# Designing a minibinder against a Solimonas fluminis acyl-CoA thioesterase

The target is an acyl-CoA thioesterase from Solimonas fluminis.

Target sequence: MSAWAAIAAWTRFPSGPTPPIRASARSCGWPSCGWRGWSRSASRSGADNPHFPVRQGRIRDIFRSLSMSTPQRSDYGHFLQIPTRWGDLDALGHVNNTNFFVFDESVRLDYFEMFSRDNPRFWKEEGLILANLGCDFVAQLHHPSVVDAGFRIARLGRSSMKTEAGMFVGEKLVAVTRGTLVWFDYTQQKPAPIPDHVRAGIRSRERVAPEEG

Starting binder sequence: DDDDELVLELARAFSEFLRGNPDRYRLLSIHRFRRDGRLRQLIFFYDYRLGRYKAVLFSADPSSRDVFDAQ

In silico complex, binder last:
Amino acid sequence: MSAWAAIAAWTRFPSGPTPPIRASARSCGWPSCGWRGWSRSASRSGADNPHFPVRQGRIRDIFRSLSMSTPQRSDYGHFLQIPTRWGDLDALGHVNNTNFFVFDESVRLDYFEMFSRDNPRFWKEEGLILANLGCDFVAQLHHPSVVDAGFRIARLGRSSMKTEAGMFVGEKLVAVTRGTLVWFDYTQQKPAPIPDHVRAGIRSRERVAPEEG
Amino acid sequence: DDDDELVLELARAFSEFLRGNPDRYRLLSIHRFRRDGRLRQLIFFYDYRLGRYKAVLFSADPSSRDVFDAQ
């Protein structure tokens, strides 16, 4: 069983932007949510746990990226059009949310084709590793549709990049993915600095200049 | 191995952060699997402030620890 098939089977129950319905502890194993009974507790953040200050900083960084503002279609200089497929539907007739991770992979690989086309060793001796990927599920995606997947490099570090993909149907944003890529030397099995020609190629194509550092 | 432990530790810390903020977040599920030999952990949750389902995928490779430590 593929990992995506197992995840898809599990995620069929959360079917859209509607708040989670409280499930009994005996019925599904989903954590209960109390959206109707929601109350503000005293302000408290686990992000400042003193036992793991370095790891807390990395968690806050990941978490901050998931809370960033809604992207605009005009932020992107690179798009891939991805038609939905009948096989992507859940039992309620909506495109399953796990497909946005697949759409992110598709537009990401399409973006980096400019480097693989010009370098026969790309993906053989060096390339990119996905370290993490977050997704905001903004609106339900229906079939048939064509997803305009915009992709950009939001930040360039020494060996890492922050990515952002906006998934649009027409002008409507339906999902946002944000991830961390690491430039990787497959021969030495470790990260390496992003080559200057890759950095330059990214900078020359981005509509919004990537943050540096 | 050390990279697997890092992915598990980060995912645990993230899920604990979500549970520590129940007025904003609802942890829904955690999935652990391998792709291309790398441990991955997928966490689904809901953000009540934004009214959205969200997910975060943590991936392990031999080098992800160095990248995270460098930041």
């Amino acid at each position: 069983m593929s990992a995506w098939a197992a995840i898809a089977a599990w995620t069929r129950f959360p079917s859209g932007p509607t708040p989670p319905i409280r499930a009994s502890a005996r019925s599904c194993g989903w954590p209960s949510c109390g959206w109707r009974g929601w109350s503000r507790s005293a302000s408290r953040s686990g992000a400042d746990n003193p036992h793991f200050p370095v790891r807390q900083g990395r968690i806050r960084d990941i978490f901050r990226s998931l809370s960033m503002s809604t992207p605009q279609r005009s932020d992107y200089g690179h798009f891939l059009q991805i038609p939905t497929r009948w096989g992507d539907l859940d039992a309620l007739g909506h495109v399953n949310n796990t497909n946005f991770f697949v759409f992110d992979e598709s537009v990401r690989l399409d973006y980096f084709e400019m480097f693989s086309r010009d370098n026969p060793r790309f993906w053989k001796e060096e390339g990119l590793i996905l370290a993490n990927l977050g997704c905001d599920f903004v609106a339900q995606l229906h079939h048939p549709s064509v997803v305009d997947a915009g992709f950009r490099i939001a930040r360039l570090g020494r060996s890492s990049m922050k990515t952002e993909a906006g998934m649009f149907v027409g002008e409507k944003l339906v999902a946002v993915t944000r991830g961390t890529l690491v430039w990787f030397d497959y021969t030495q099995q470790k990260p390496a600095p992003i080559p200057d020609h890759v950095r330059a190629g990214i900078r020359s194509r981005e509509r919004v200049a990537p943050e540096e550092g | 191995d050390d990279d697997d432990e890092l992915v598990l530790e980060l995912a645990r810390a993230f899920s604990e952060f979500l549970r520590g903020n129940p007025d904003r977040y609802r942890l829904l599920s955690i999935h652990r699997f391998r792709r291309d030999g790398r441990l991955r952990q997928l966490i689904f949750f809901y953000d009540y402030r934004l009214g959205r389902y969200k997910a975060v995928l943590f991936s392990a490779d031999p080098s992800s620890r160095d990248v995270f430590d460098a930041q």

All structures and outcomes here were computed by a structure prediction model, so real binding may differ.

## Round 1: D23F

D23F was predicted to be neutral, leaving the starting design as the baseline. Neither Asp23 nor Phe23 held a contact with the target from this binder loop. The binder shifted, but the new ring found no lasting partner.

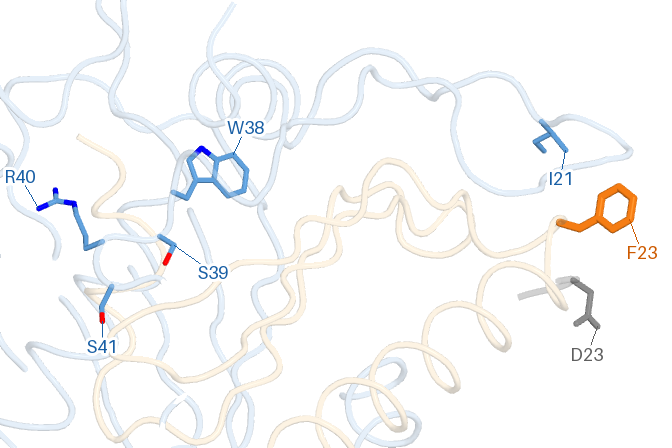
D23F near target Ile21 and Trp38, with the old side chain gray, the new one orange and target residues blue. Each close-up shows one of several predicted models, with close polar atoms joined by dashes; only those that persist from model to model count as bonds in the text.

## Round 2: A55E

A55E was predicted to be severely deleterious and was discarded. Ala55, in the binder's third strand, had nestled against target Phe101 and Phe137 while hydrogen-bonding backbone to backbone with Cys135. With glutamate, the binder could not be placed reliably. A larger, charged side chain probably cannot fit against those rings.

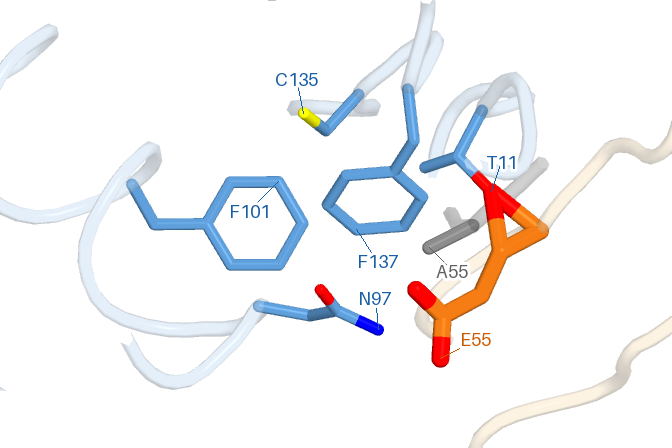
A55E with target Phe101, Cys135 and Phe137.

## Round 3: F44N

For F44N, essentially no change in affinity was expected, and the baseline stood. Phe44, in the binder's second strand, had rested against target Phe137, whereas Asn44 only grazed Phe137 and Thr11. The binder repositioned and its Arg65 reached target His51, possibly offsetting the loss.

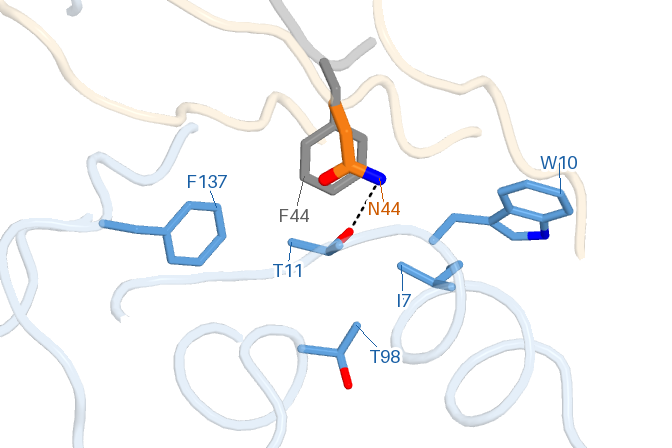
F44N with target Thr11 and Phe137.

## Round 4: N21Q

N21Q was also predicted to be neutral and was not kept. Although the binder moved, lengthening this loop amide made no direct difference: neither residue engaged the target consistently.

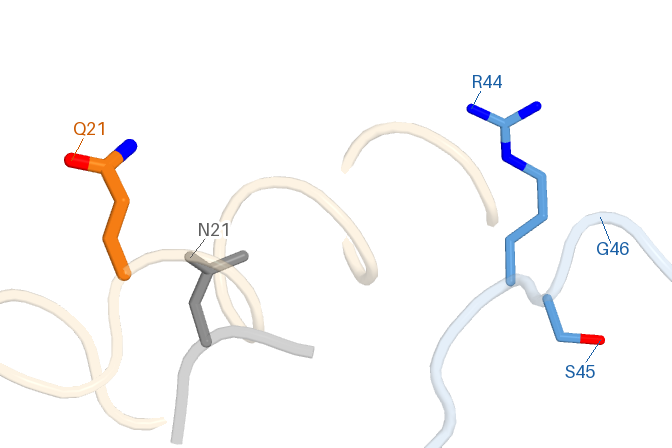
N21Q near target Arg44, Ser45 and Gly46.

## Round 5: A13E

A13E was expected to enhance affinity and became the baseline. In the binder's first helix, Ala13 had leaned on target Ile59, while Glu13 lightly brushed Arg55, Gln56 and Ile59. An acid plausibly suits the neighborhood of Arg55, although no salt bridge appeared at this stage. Elsewhere, binder Tyr53 gained contact with target Phe13, and binder Leu57 traded target Leu133 for Phe101.

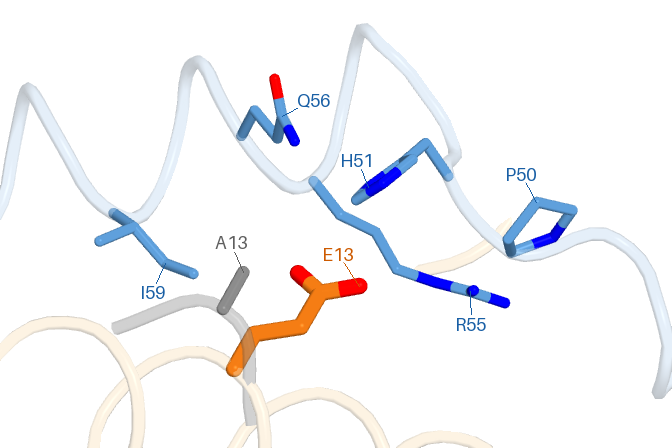
A13E with target Arg55, Gln56 and Ile59.

## Round 6: D23Q

The prediction for D23Q was deleterious, so it was dropped. Binder Asp23 now skimmed target Arg22, which Gln23 did not. Lost charge attraction is an uncertain explanation, since uncharged phenylalanine had been tolerated on the earlier baseline. The binder also moved, separating its His31 and Phe33 from target Ile7 and Trp4.

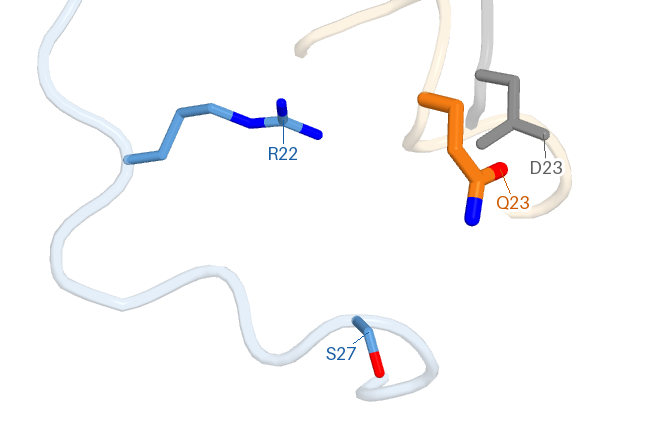
D23Q with target Arg22 and Ser27.

## Round 7: F45L

F45L was expected to reduce affinity and was rejected. Phe45, in the binder's second strand, had only just reached target Leu66, and Leu45 made no lasting contact. So faint a contact hardly explains the result; the accompanying shift, which cost contacts with target Ile7 and Phe101, may have mattered more.

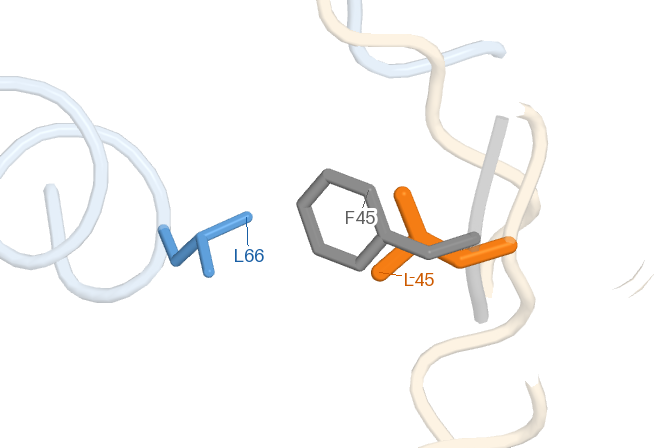
F45L beside target Leu66.

## Round 8: E9R

E9R came out neutral in the prediction, and the baseline was unchanged. Glu9, in the binder's first helix, had been in marginal contact with target Arg55, and Arg9 put a like charge close to it. Any repulsion may have been balanced by new contacts as the binder resettled, including its Val56 against target Leu66.

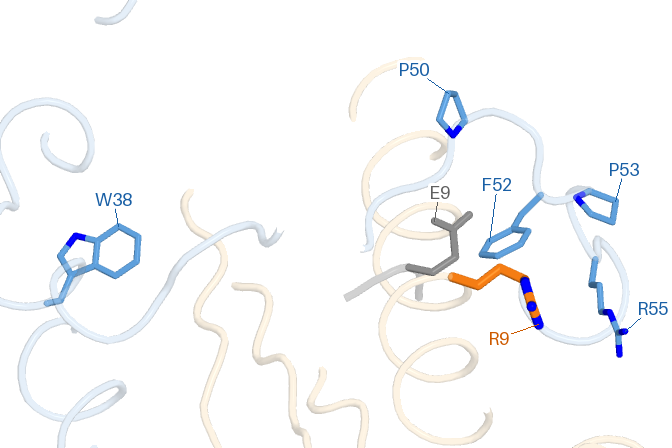
E9R with target Trp38, Phe52 and Arg55.

## Round 9: K54R

K54R was predicted to be beneficial and was carried forward. Like the lysine, Arg54 in the binder's third strand formed a salt bridge with target Asp136, lay against Leu66 and hydrogen-bonded to its backbone. These retained contacts do not explain the gain. However, the binder shifted and its Arg52 also paired with Asp136, which may have helped.

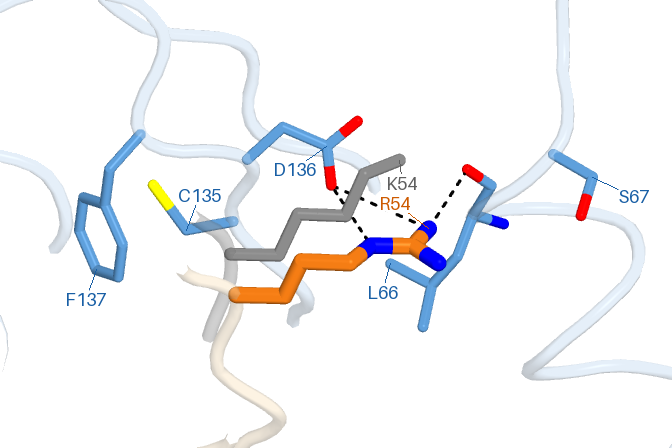
K54R with target Leu66 and Asp136.

## Round 10: S59A

Affinity was expected to rise with S59A, which joined the baseline. In the loop after the binder's third strand, Ser59 had hydrogen-bonded to the backbones of target Leu130 and Ala131. Ala59 kept only the backbone link to Ala131. The contacts offer no clear reason for the gain, though a methyl group is cheaper to remove from water than a hydroxyl.

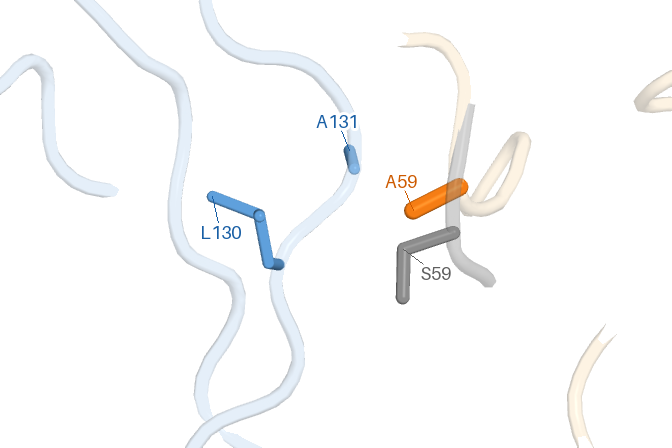
S59A with target Leu130 and Ala131.

## Round 11: F44Q

F44Q was predicted to be deleterious and was set aside. The binder moved, and its Gln44 merely brushed target Phe13, giving up the contact Phe44 had made with target Phe137. Aromatic packing may help here, but asparagine's earlier neutral result suggests that the cost depends on the replacement or the surrounding design.

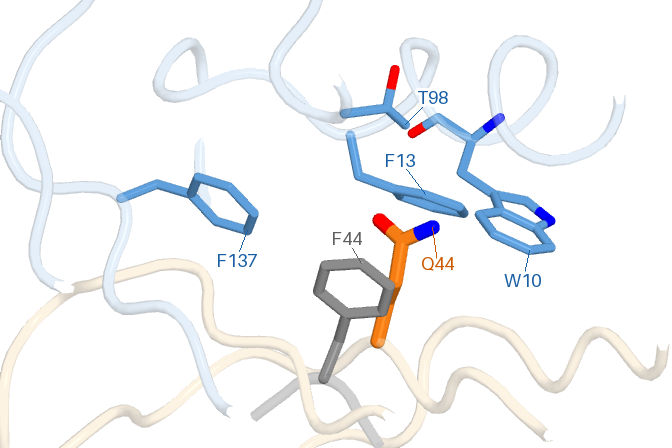
F44Q with target Phe13 and Phe137.

## Round 12: Q41V

Q41V left predicted affinity about the same and was not adopted. Valine generally suits strands, but at this position in the binder's second strand neither residue engaged the target, despite a change in placement.

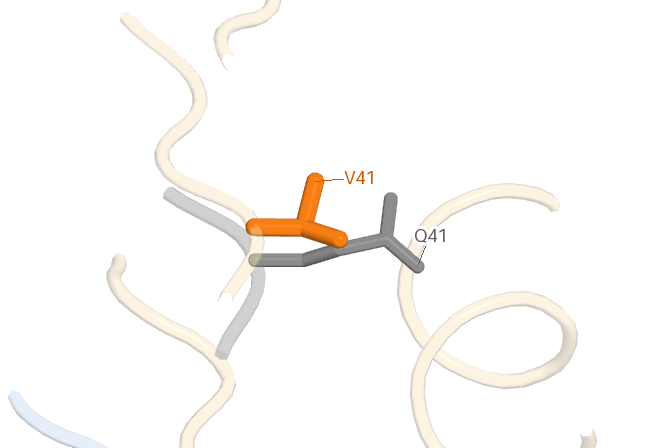
Q41V, with no target residue close enough to be drawn.

## Round 13: F45L, Y46E and A59L

Together, F45L, Y46E and A59L were expected to reduce affinity sharply, and all were discarded. In the shifted binder, Leu45 met target Phe63 instead of Leu66, and Leu59 added packing to its backbone bond with target Ala131. Glu46 lost the tyrosine's contacts with target Pro19 and Pro20, while neighboring binder residues let go of target Pro20, Ile21 and Arg22.

Aromatic rings stack well on prolines, making Y46E a plausible contributor. It was never tested alone, however, and F45L had already been unfavorable by itself.

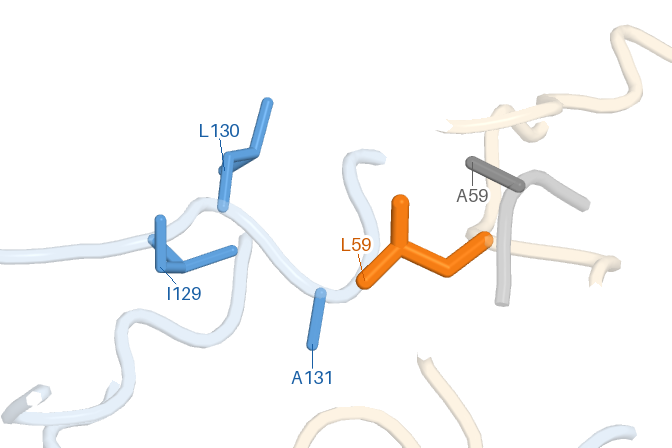
A59L with target Ile129, Leu130 and Ala131, the old binder laid onto the new pose.

## Round 14: S63A

A neutral effect was predicted for S63A, so the baseline remained. Neither Ser63 nor Ala63, in the binder's second helix, touched the target consistently. As the binder shifted, its Val67 replaced its Pro62 against target Val182.

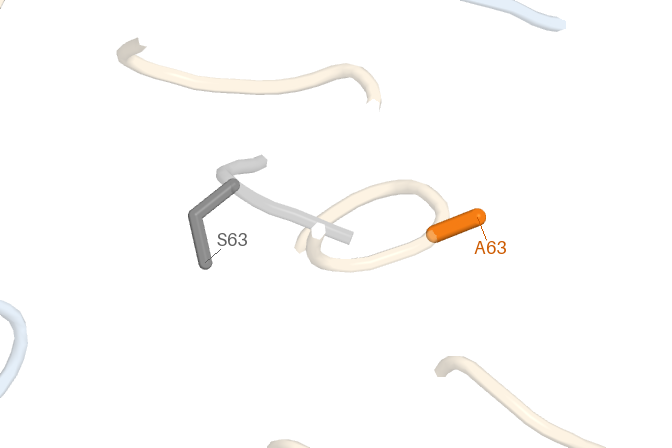
S63A, with the old binder laid onto the new pose and no target residue close enough to be drawn.

## Round 15: L28E

L28E was expected to lower affinity and was not retained. Leu28, in the binder's first strand, had lightly touched target Pro20, but Glu28 did not. The binder moved, and its Tyr53 also left Pro20, suggesting that an acid is poorly suited to this nonpolar patch.

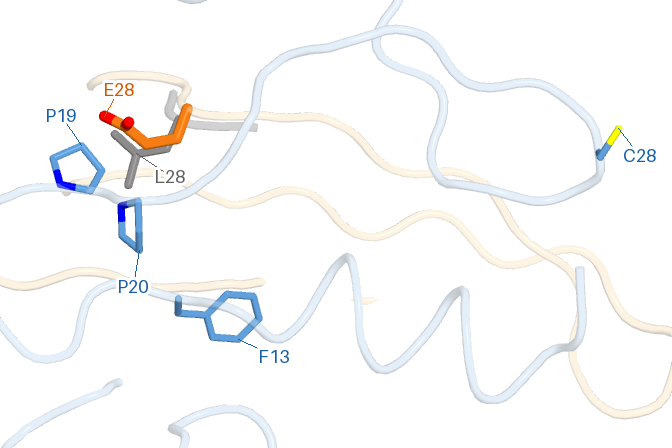
L28E with target Phe13, Pro19 and Pro20.

## Round 16: L57G

L57G was predicted to be strongly deleterious and was rejected. Leu57, in the binder's third strand, had fitted against target Trp4 and Leu133. Gly57 preserved the backbone hydrogen bond to Leu133 but lost that packing, and the binder shifted. Glycine probably both left a cavity and loosened the strand.

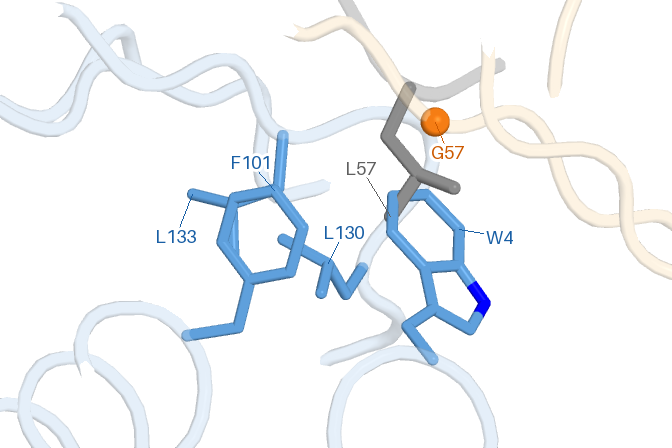
L57G with target Trp4, Phe101 and Leu133.

## Round 17: L6W, F17V and L50E

The combination of L6W, F17V and L50E was expected to enhance affinity and became the baseline. In the binder's first helix, Trp6 lay against target Val54 and Arg55, where Leu6 had made no lasting contact. Val17 kept the phenylalanine's contact with target Phe63 but lost Ile59. Loop position 50 remained out of contact.

With the binder repositioned, its Leu10 reached target Ile59 and its Glu13 hydrogen-bonded to target Gln56. Tryptophan's broad ring suits an arginine neighbor, but no single swap can be credited.

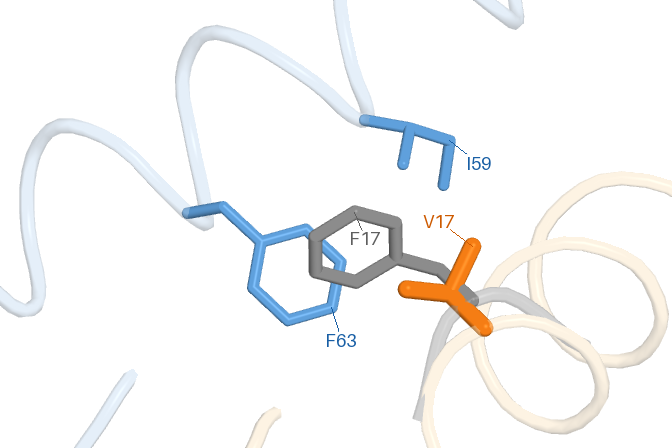
F17V with target Ile59 and Phe63.

## Round 18: P62L

The prediction marked P62L as deleterious, and it was dropped. Pro62, in the binder's second helix, had sat against target Ile129, Phe184 and Pro191, and Leu62 held none of these contacts. Proline's compact, rigid ring probably matters more here than hydrophobicity alone.

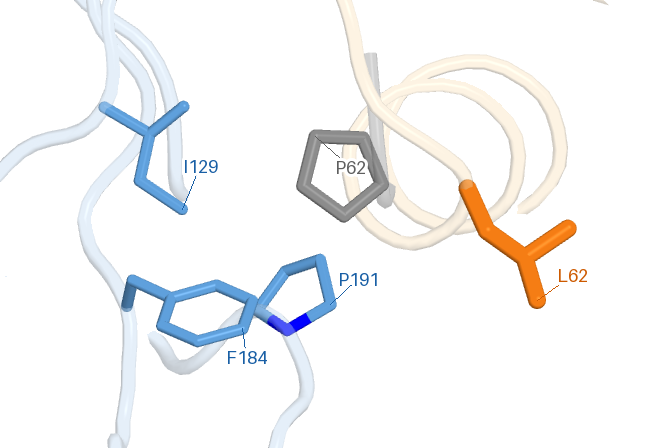
P62L with target Ile129, Phe184 and Pro191.

## The final design

The best design came from round 17, carried L6W, A13E, F17V, L50E, K54R and S59A, and was predicted to bind far better than the start.

Final binder sequence: DDDDEWVLELAREFSEVLRGNPDRYRLLSIHRFRRDGRLRQLIFFYDYREGRYRAVLFAADPSSRDVFDAQ

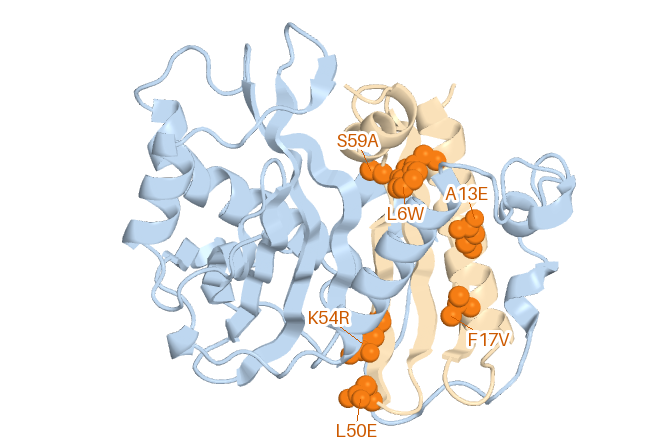
The final complex, with the target pale blue, the binder pale orange and side chains that differ from the start as orange spheres.

## What this target wants from a binder

The predictions favored a binder whose third strand and following loop pair with the target backbone from Ala131 to Phe137. Along this stretch, they favored binder Arg54 beside target Asp136, a small Ala55 against target Phe101 and Phe137, a hydrophobic Leu57 against target Trp4 and Leu133, and alanine over serine at binder position 59.

In the binder's first helix, they favored Glu13, which ultimately formed a salt bridge with target Arg55. Binder Trp6, Leu10, Phe14 and Val17 covered the target helix from Val54 to Phe63, though their individual contributions were not isolated. Elsewhere, the preferred design kept binder Leu28 and Tyr46 on target Pro20, binder Phe44 and Phe45 on target Phe137 and Leu66, and binder Pro62 against target Phe184.

The predictions weighed most heavily against glutamate at binder position 55, glycine at 57 and the combined swaps at 45, 46 and 59. They also disfavored glutamine at 23 or 44, glutamate at 28, and leucine at 45 or 62.